A nanobody against the flowering-plant prolyl isomerase FKBP20-1

The starting nanobody covered a largely hydrophobic pocket on FKBP20-1, lined with aromatic and aliphatic side chains and rimmed by polar loops. Every structure and binding outcome here was predicted by computation, and none was measured.

Target: MGDAIDLSGDGGVLKKIVRSAKPDAISPSDDLPVVDVHYEGILAEDEKVFDTTREDNLVFSFELGTGSVIRSWDIALKTMKVGEVAKITCKPEYAYGRAGSPPDIPPDATLIFEVELVACRPRKGASVGSVSEERARLEDLKKQREIAAAAKEDDKKKREEAKAAAAARIQAKLDAKKGPGKGKGKGKAK

Starting binder: QVQLQESGGGLVQAGGSLRLSCAASGTISRFNSVGWYRQAPGKEREFVAAIQRIGPPLYADSVKGRFTISRDNAKNTVYLQMNSLKPEDTAVYYCAVSNGQDFGEGEVDYWGQGTQVTVSS

Structure prediction before any mutation:
Amino acid sequence: MGDAIDLSGDGGVLKKIVRSAKPDAISPSDDLPVVDVHYEGILAEDEKVFDTTREDNLVFSFELGTGSVIRSWDIALKTMKVGEVAKITCKPEYAYGRAGSPPDIPPDATLIFEVELVACRPRKGASVGSVSEERARLEDLKKQREIAAAAKEDDKKKREEAKAAAAARIQAKLDAKKGPGKGKGKGKAK
Amino acid sequence: QVQLQESGGGLVQAGGSLRLSCAASGTISRFNSVGWYRQAPGKEREFVAAIQRIGPPLYADSVKGRFTISRDNAKNTVYLQMNSLKPEDTAVYYCAVSNGQDFGEGEVDYWGQGTQVTVSS
């Protein structure tokens, strides 16, 4: 496992990045806990594919941290960015354990998933008023800050231009008083 | 489109068992969740059990330990084994599939037509 990262601390969940996300890509968060993923899962023992979202090209969606997926996925998806593809190796204690998941996943199976994080979204079951209002308020604040910053930069430019124009007028006035032929009377002085 | 057809309902004595089946016209193993809801007369439809594509089965608290959900992907069929039935389990049971974020009622994409389960005292 050359570049694999141990996400669980005990070797039970290993991550290897297959395709990096853009540097500014978003990650799941308390505000964006629902993830949309594509994946293909294989049994490590014989590399048999037991499931894939690629055949019908429909994403699998779930909310992180709710126990709605196997533990390895709750751990791994929190570390991913949108657009990232990773290979996640999951020991049985972080997957389906001794029980397995008949008929496709036998007891004590180590699973390997290639997972693409497609999107992160807010939870849809939250109170619409409180969640939607807070998000809209935050977005409005972001827009206000951006507008204020742009206006501040414009004001700065206008002040600098006014300063330059004032300085140019003063210099032209000084040059006119000196008259022709006197503008460079002082070089090195001795 | 996916069509869902429930079967296996009927009348049973309290303490008895029934096994519900839900046959699908399409591949059910590719939905994010498949499972069952039920609706008793005069009540809102409520979650019963679900199989998640990547995760453990989920059960409503009222049925844990008594009901078991399973599936047969080759037959495109999901089952609900209902043991130790009680009169309060009387309801129309609906098969459902979802590609949403969870198996919440608003996330269900396709519903079956329902099968009646009646548990007599």
């Amino acid at each position: 496992m050359g570049d694999a990262i141990d996400l669980s601390g005990d070797g039970g969940v290993l991550k290897k990045i297959v395709r990096s996300a853009k540097p500014d890509a978003i990650s799941p968060s308390d505000d964006l806990p629902v993830v949309d993923v594509h994946y293909e899962g294989i049994l490590a023992e014989d590399e048999k594919v037991f499931d894939t979202t690629r055949e019908d090209n429909l994403v699998f969606s779930f909310e992180l941290g709710t126990g709605s997926v196997i533990r390895s996925w709750d751990i791994a998806l929190k570390t991913m960015k949108v657009g990232e593809v990773a290979k996640i190796t999951c020991k049985p204690e972080y997957a389906y354990g001794r029980a397995g998941s008949p008929p496709d996943i036998p007891p004590d199976a180590t699973l390997i998933f290639e997972v693409e994080l497609v999107a992160c979204r807010p939870r849809k079951g939250a109170s619409v008023g409180s969640v939607s209002e807070e998000r809209a308020r935050l977005e409005d604040l972001k827009k206000q800050r951006e507008i204020a910053a742009a206006a501040k930069e414009d004001d700065k430019k206008k002040r600098e231009e006014a300063k330059a124009a004032a300085a140019a007028r003063i210099q032209a006035k000084l040059d006119a008083k000196k008259g022709p032929g006197k503008g460079k009377g002082k070089g090195k002085a001795k | 489109q996916v069509q869902l057809q429930e079967s296996g309902g009927g009348l049973v004595q309290a303490g008895g068992s029934l096994r519900l089946s839900c046959a699908a016209s399409g591949t059910i193993s590719r939905f994010n969740s498949v499972g069952w809801y039920r609706q008793a007369p005069g009540k809102e439809r409520e979650f019963v059990a679900a199989i998640q594509r990547i995760g453990p089965p989920l059960y409503a608290d009222s049925v844990k330990g008594r009901f078991t959900i399973s599936r047969d992907n080759a037959k495109n069929t999901v089952y609900l084994q209902m043991n130790s039935l009680k009169p309060e389990d009387t309801a129309v049971y609906y098969c459902a599939v979802s590609n949403g974020q969870d198996f919440g009622e608003g996330e269900v994409d396709y519903w079956g037509q329902g099968t009646q389960v009646t548990v007599s005292s």

Residues were numbered sequentially along each chain, without an antibody scheme. The binder's CDR2 loop placed Ile54 among target Tyr39, Phe60, Val69, Ile70, Trp73 and Phe113. Beside it, binder Arg53 formed a salt bridge with target Asp51, hydrogen-bonded to Tyr39 and the Thr52 backbone, and rested against Tyr39 and Phe60. Each round edited the best binder so far, called the parent.

Round 1. With arginine 30 to lysine and arginine 53 to histidine, predicted binding came out far weaker than the parent's. No reliable pose emerged. Binder Arg30 had only grazed target Asp56, so the likelier cause lay at position 53, where a short, mostly neutral histidine would struggle to pair with target Asp51.

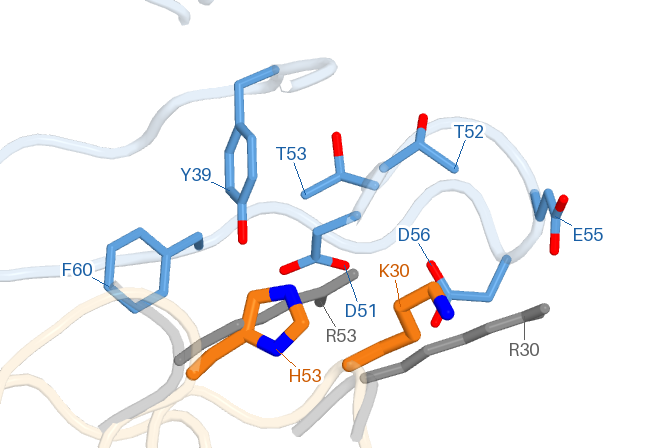
Arginine 30 to lysine and arginine 53 to histidine, overlaid on the parent's pose near target Tyr39, Asp51 and Asp56, with old side chains gray, new ones orange and target residues blue. These views use one predicted model apiece and draw its polar contacts as dashes; some don't hold up in repeat predictions, and the text doesn't count them.

Round 2. Following arginine 53 to lysine and isoleucine 54 to phenylalanine, the complex showed severely impaired predicted binding. The binder could not be placed confidently. Lysine kept the charge but lacked arginine's flat, multidirectional hydrogen-bonding group, and phenylalanine may have crowded the pocket.

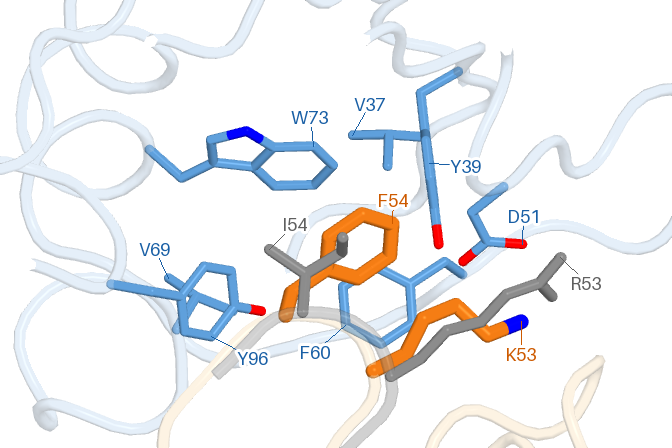
Arginine 53 to lysine and isoleucine 54 to phenylalanine, overlaid on the parent's pose near target Tyr39, Asp51 and Trp73.

Round 3. Serine 29 to aspartate and glutamine 52 to aspartate gave a binder predicted to be much looser than the parent. Its pose was unresolved. Binder Ser29 had made no lasting contact, whereas Gln52 had hydrogen-bonded to the target Ser68 backbone, which a shorter, charged aspartate might not do.

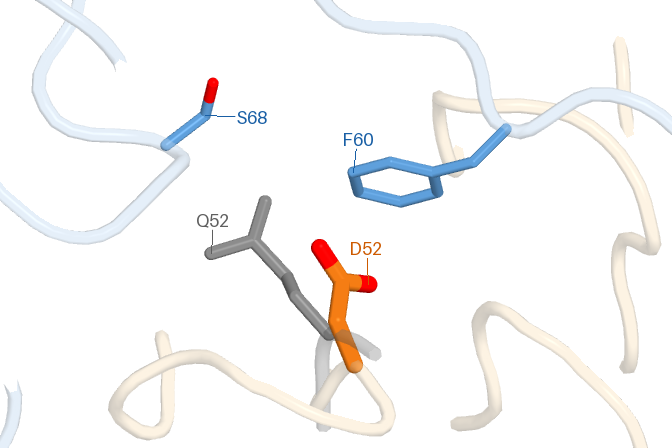
Glutamine 52 to aspartate, overlaid on the parent's pose near target Phe60 and Ser68.

Round 4. If asparagine 32 to glycine and arginine 53 to tyrosine were tested, the variant would be expected to fall far behind the parent. No dependable pose was found. Glycine removed a side chain that had leaned on target Phe60, and tyrosine could not form the salt bridge to target Asp51.

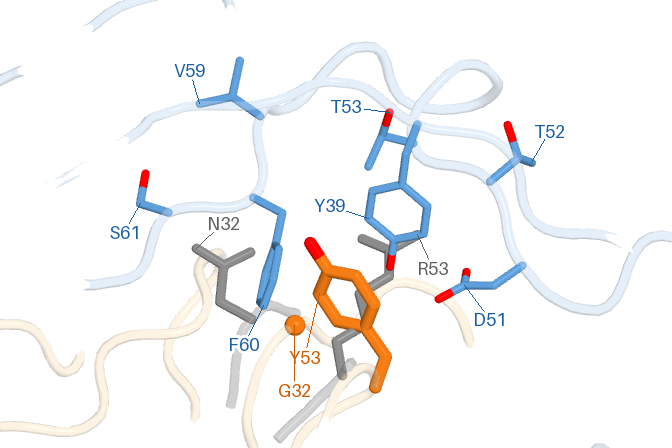
Asparagine 32 to glycine and arginine 53 to tyrosine, overlaid on the parent's pose near target Tyr39, Asp51 and Phe60.

Round 5. For glycine 55 to alanine and proline 57 to isoleucine, the prediction was improved binding, and the variant became the parent. Binder Ala55 kept the backbone hydrogen bond to target Tyr96, while Ile57 brushed target Ser101 and Pro102, where proline had made no steady contact. The pose shifted: binder Gln101 gained packing on target Phe62, and Arg53 lost packing on target Tyr39. Altered loop flexibility may have contributed.

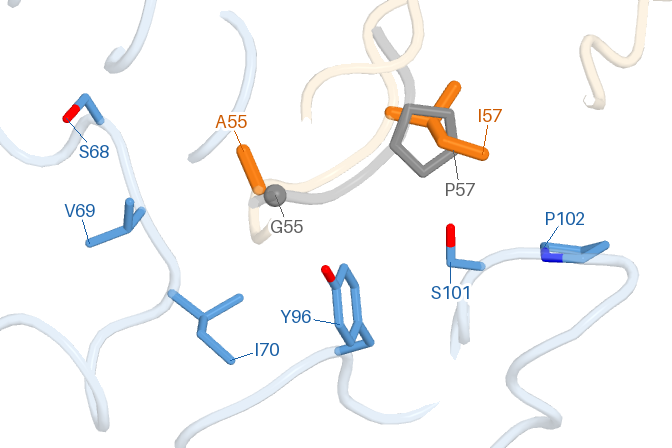
Glycine 55 to alanine and proline 57 to isoleucine, with the old binder overlaid on the new pose, near target Tyr96, Ser101 and Pro102.

Round 6. With glutamine 52 to tryptophan and isoleucine 57 to glutamine, modelled binding came out far weaker than the parent's. In a different pose, binder Trp52 only skimmed target Ser68, and Gln57 lost isoleucine's light contacts. Binder Gln52 no longer had a steady contact to lose, so the indole's bulk may have displaced the loop.

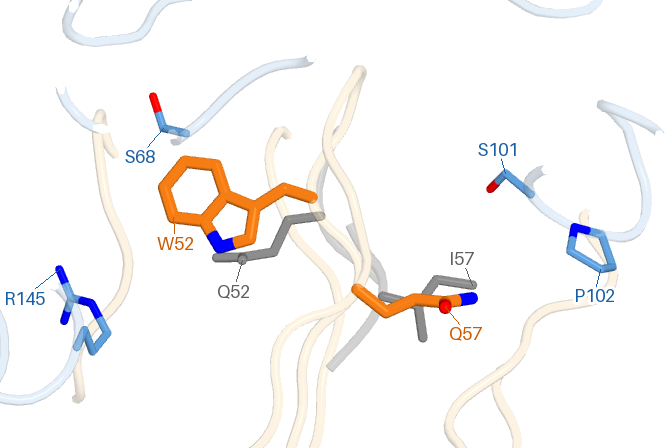
Glutamine 52 to tryptophan and isoleucine 57 to glutamine near target Ser68, Ser101 and Pro102.

Round 7. Following threonine 27 to lysine and isoleucine 54 to threonine, predicted binding was greatly impaired. The binder sat differently, with Lys27 gaining a salt bridge to target Glu55. Binder Thr54 kept a backbone hydrogen bond to target Ile70 and packing on Phe60 and Val69, but no longer packed against Tyr39, Ile70, Trp73 or Phe113. The smaller, polar side chain probably underfilled the pocket.

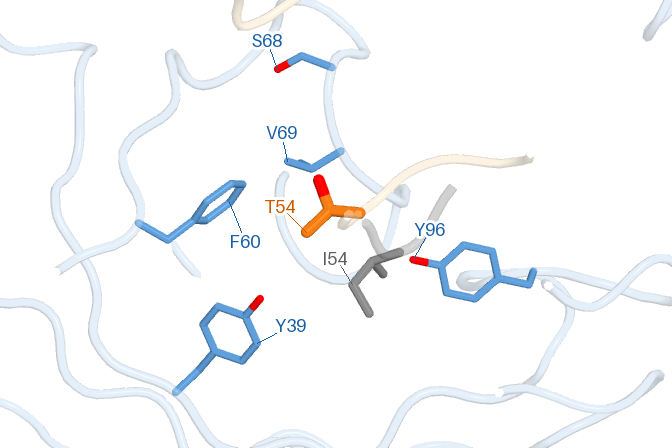
Isoleucine 54 to threonine, with the old binder overlaid on the new pose, near target Tyr39, Phe60 and Val69.

Round 8. Proline 56 to tyrosine and isoleucine 57 to leucine gave a binder predicted to be much looser than the parent. No trustworthy pose emerged. Both original residues had touched the target only lightly, binder Pro56 at target Ile70 and Tyr96, so proline may have mattered more for shaping CDR2.

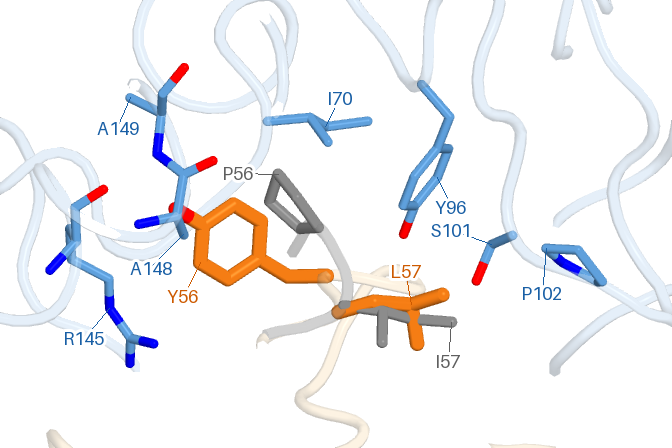
Proline 56 to tyrosine and isoleucine 57 to leucine, overlaid on the parent's pose near target Ile70, Tyr96 and Pro102.

Round 9. If asparagine 32 to aspartate and asparagine 99 to tyrosine were tested, the variant would be expected to finish ahead of the parent, which it replaced. In a new pose, binder Asp32 stayed on target Phe60 and added a salt bridge to Arg145, on a target helix. In CDR3, where Asn99 had lacked steady contacts, Tyr99 packed against target Lys142 and Arg145, and its backbone hydrogen-bonded to the latter. An acid and an aromatic ring plausibly suited these long, basic side chains.

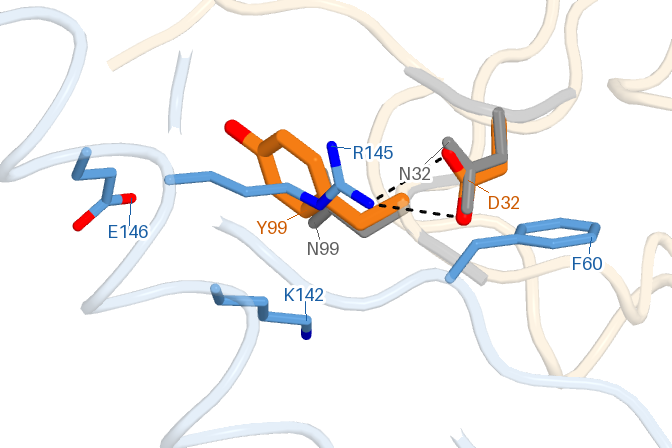
Asparagine 32 to aspartate and asparagine 99 to tyrosine, with the old binder overlaid on the new pose, near target Phe60, Lys142 and Arg145.

Round 10. For isoleucine 54 to asparagine and glutamine 101 to tryptophan, the prediction was weakened binding. Binder Asn54 hydrogen-bonded to target Tyr39 but gave up packing on Tyr39, Val69, Ile70 and Phe113. Binder Trp101 spread along target Phe60 to Glu63 but lost glutamine's hydrogen bond to the Ser68 backbone. The new contacts apparently could not offset a polar residue in the pocket.

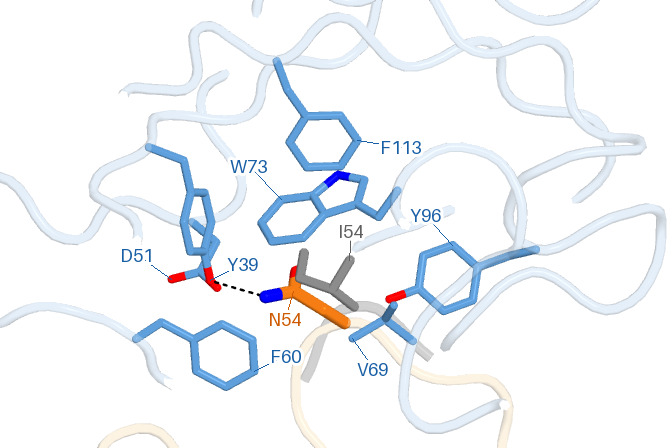
Isoleucine 54 to asparagine near target Tyr39, Val69, Trp73 and Phe113.

Round 11. With serine 98 to alanine and glutamine 101 to leucine, predicted binding came out about equal, and the parent was kept. Binder position 98 remained out of contact. Binder Leu101 packed on target Phe60 and Ser68, suggesting that glutamine's hydrogen bond there was dispensable.

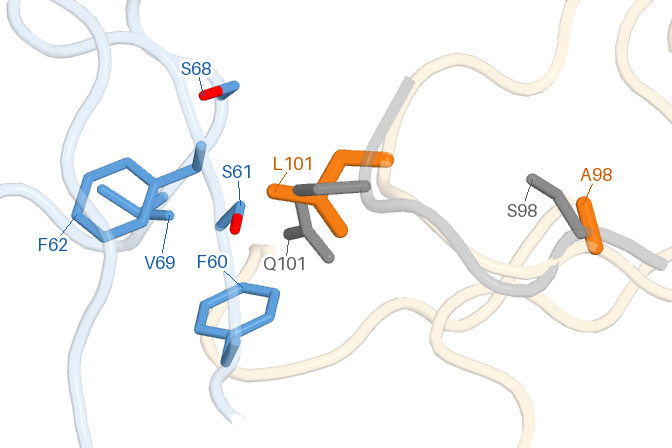
Serine 98 to alanine and glutamine 101 to leucine near target Phe60, Phe62 and Ser68.

Round 12. Following isoleucine 28 to valine and serine 29 to proline, predicted binding was essentially unchanged, and the parent stayed. Both CDR1 positions left the target helix around Ala149, and Pro29 settled on target Asp56. In the shifted pose, binder Asp32 and Tyr99 lost their polar bonds to target Arg145, while binder Arg30 paired with target Asp51, perhaps an even trade.

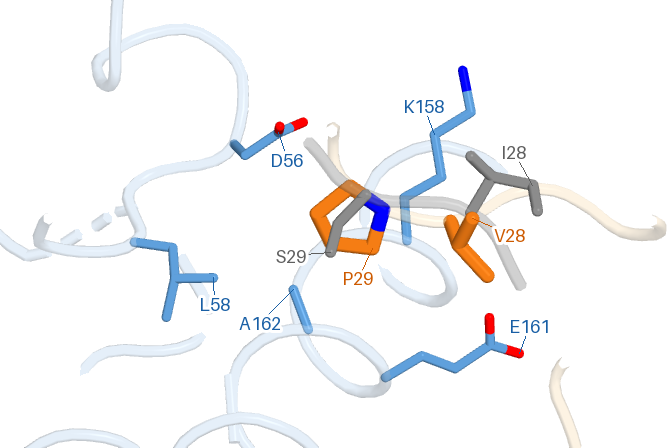
Isoleucine 28 to valine and serine 29 to proline, with the old binder overlaid on the new pose, near target Asp56 and Leu58.

Round 13. Tyrosine 99 to glutamate and glutamine 101 to tryptophan gave a binder predicted to be much looser than the parent. The pose moved, leaving binder Glu99 in only faint contact with target Arg145 and Trp101 packed on target Phe60 alone. Opposite charge seemed a poor substitute for the tyrosine ring, although the tryptophan may also have hurt.

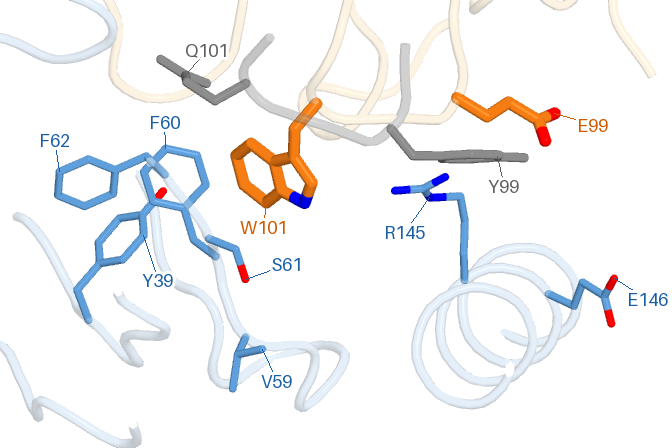
Tyrosine 99 to glutamate and glutamine 101 to tryptophan near target Phe60, Phe62 and Arg145.

Round 14. If aspartate 32 to asparagine and isoleucine 57 to proline were tested, the variant would be expected to run level with the parent, which was retained. Binder Asn32 held target Phe60 without the Arg145 salt bridge, and Pro57 just grazed target Gly100 in a shifted pose. These reversions suggested that binder Ala55 and Tyr99 had mattered more to the earlier gains.

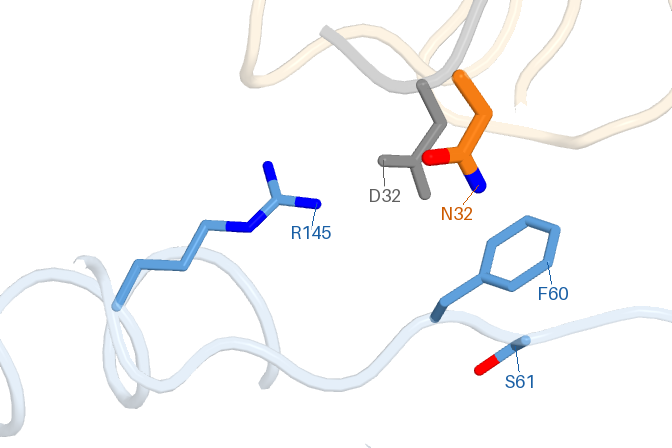
Aspartate 32 to asparagine near target Phe60 and Arg145.

Round 15. For threonine 27 to alanine and aspartate 32 to glutamate, the prediction was weakened binding. Binder Glu32 preserved the contacts with target Phe60 and Arg145, but Ala27 lost threonine's packing on target Ala149, and binder Ile54 lost a backbone hydrogen bond to target Tyr96. Either the lost packing or the longer acid could have been responsible.

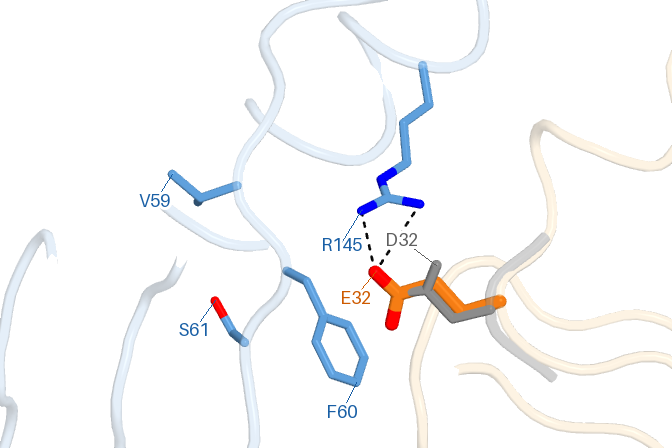
Aspartate 32 to glutamate near target Phe60 and Arg145.

Round 16. With glycine 100 to threonine and tyrosine 110 to tryptophan, predicted binding came out stronger, and the variant became the parent. Binder Thr100 newly brushed target Leu138 and Leu141, while Trp110 lost tyrosine's faint contact with target Glu146, which explained little. The gain may have been indirect, since binder Thr27 now hydrogen-bonded to target Glu153 and binder Arg30 formed a salt bridge with target Glu146.

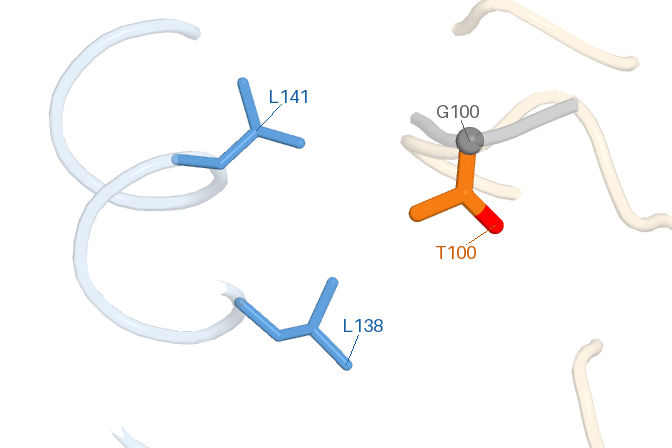
Glycine 100 to threonine near target Leu138 and Leu141.

Round 17. Following tyrosine 99 to arginine and glutamate 107 to valine, predicted binding was severely impaired. Binder Arg99 kept none of tyrosine's contacts with target Lys142, Arg145 and Glu146, possibly repelled by the basic pair. Binder position 107 stayed peripheral, trading a faint touch on target Lys124 for one on Ser127. The pose shifted, and binder Thr27 and Arg30 lost contacts with the helix.

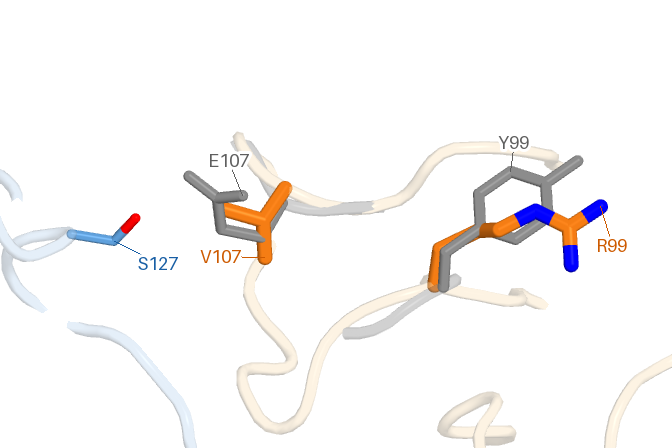
Tyrosine 99 to arginine and glutamate 107 to valine, with the old binder overlaid on the new pose, near target Ser127.

The best design was that of round 16, carrying Asp32, Ala55, Ile57, Tyr99, Thr100 and Trp110. It had a confidently modelled interface and was predicted to bind far better than the starting nanobody.

Final binder: QVQLQESGGGLVQAGGSLRLSCAASGTISRFDSVGWYRQAPGKEREFVAAIQRIAPILYADSVKGRFTISRDNAKNTVYLQMNSLKPEDTAVYYCAVSYTQDFGEGEVDWWGQGTQVTVSS

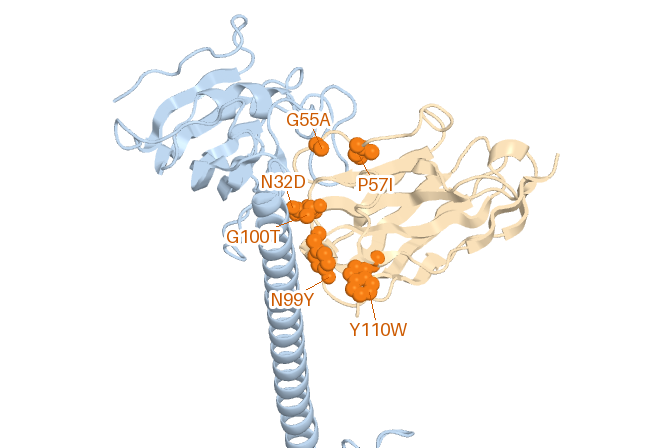
The whole final complex, with the target pale blue, the binder pale orange and side chains that differ from the start as orange spheres.

Although edits came in pairs and no single effect was isolated, the predictions favored a binder that both filled the pocket and held the neighbouring helix. At the pocket, they favored the branched, hydrophobic Ile54, with Arg53 paired to target Asp51 and Ala55 and Pro56 continuing the loop. At the helix, they favored aromatic Tyr99 against target Lys142 and Arg145, supported by binder Thr27 and Arg30 facing target Glu153 and Glu146. Beside target Phe60, binder position 32 accepted aspartate or asparagine, and position 101 glutamine or leucine. The predictions disfavored variants that replaced Arg53 or Pro56, made position 54 polar or aromatic, put a charge at 99, or placed aspartate at 52 or tryptophan at 52 or 101.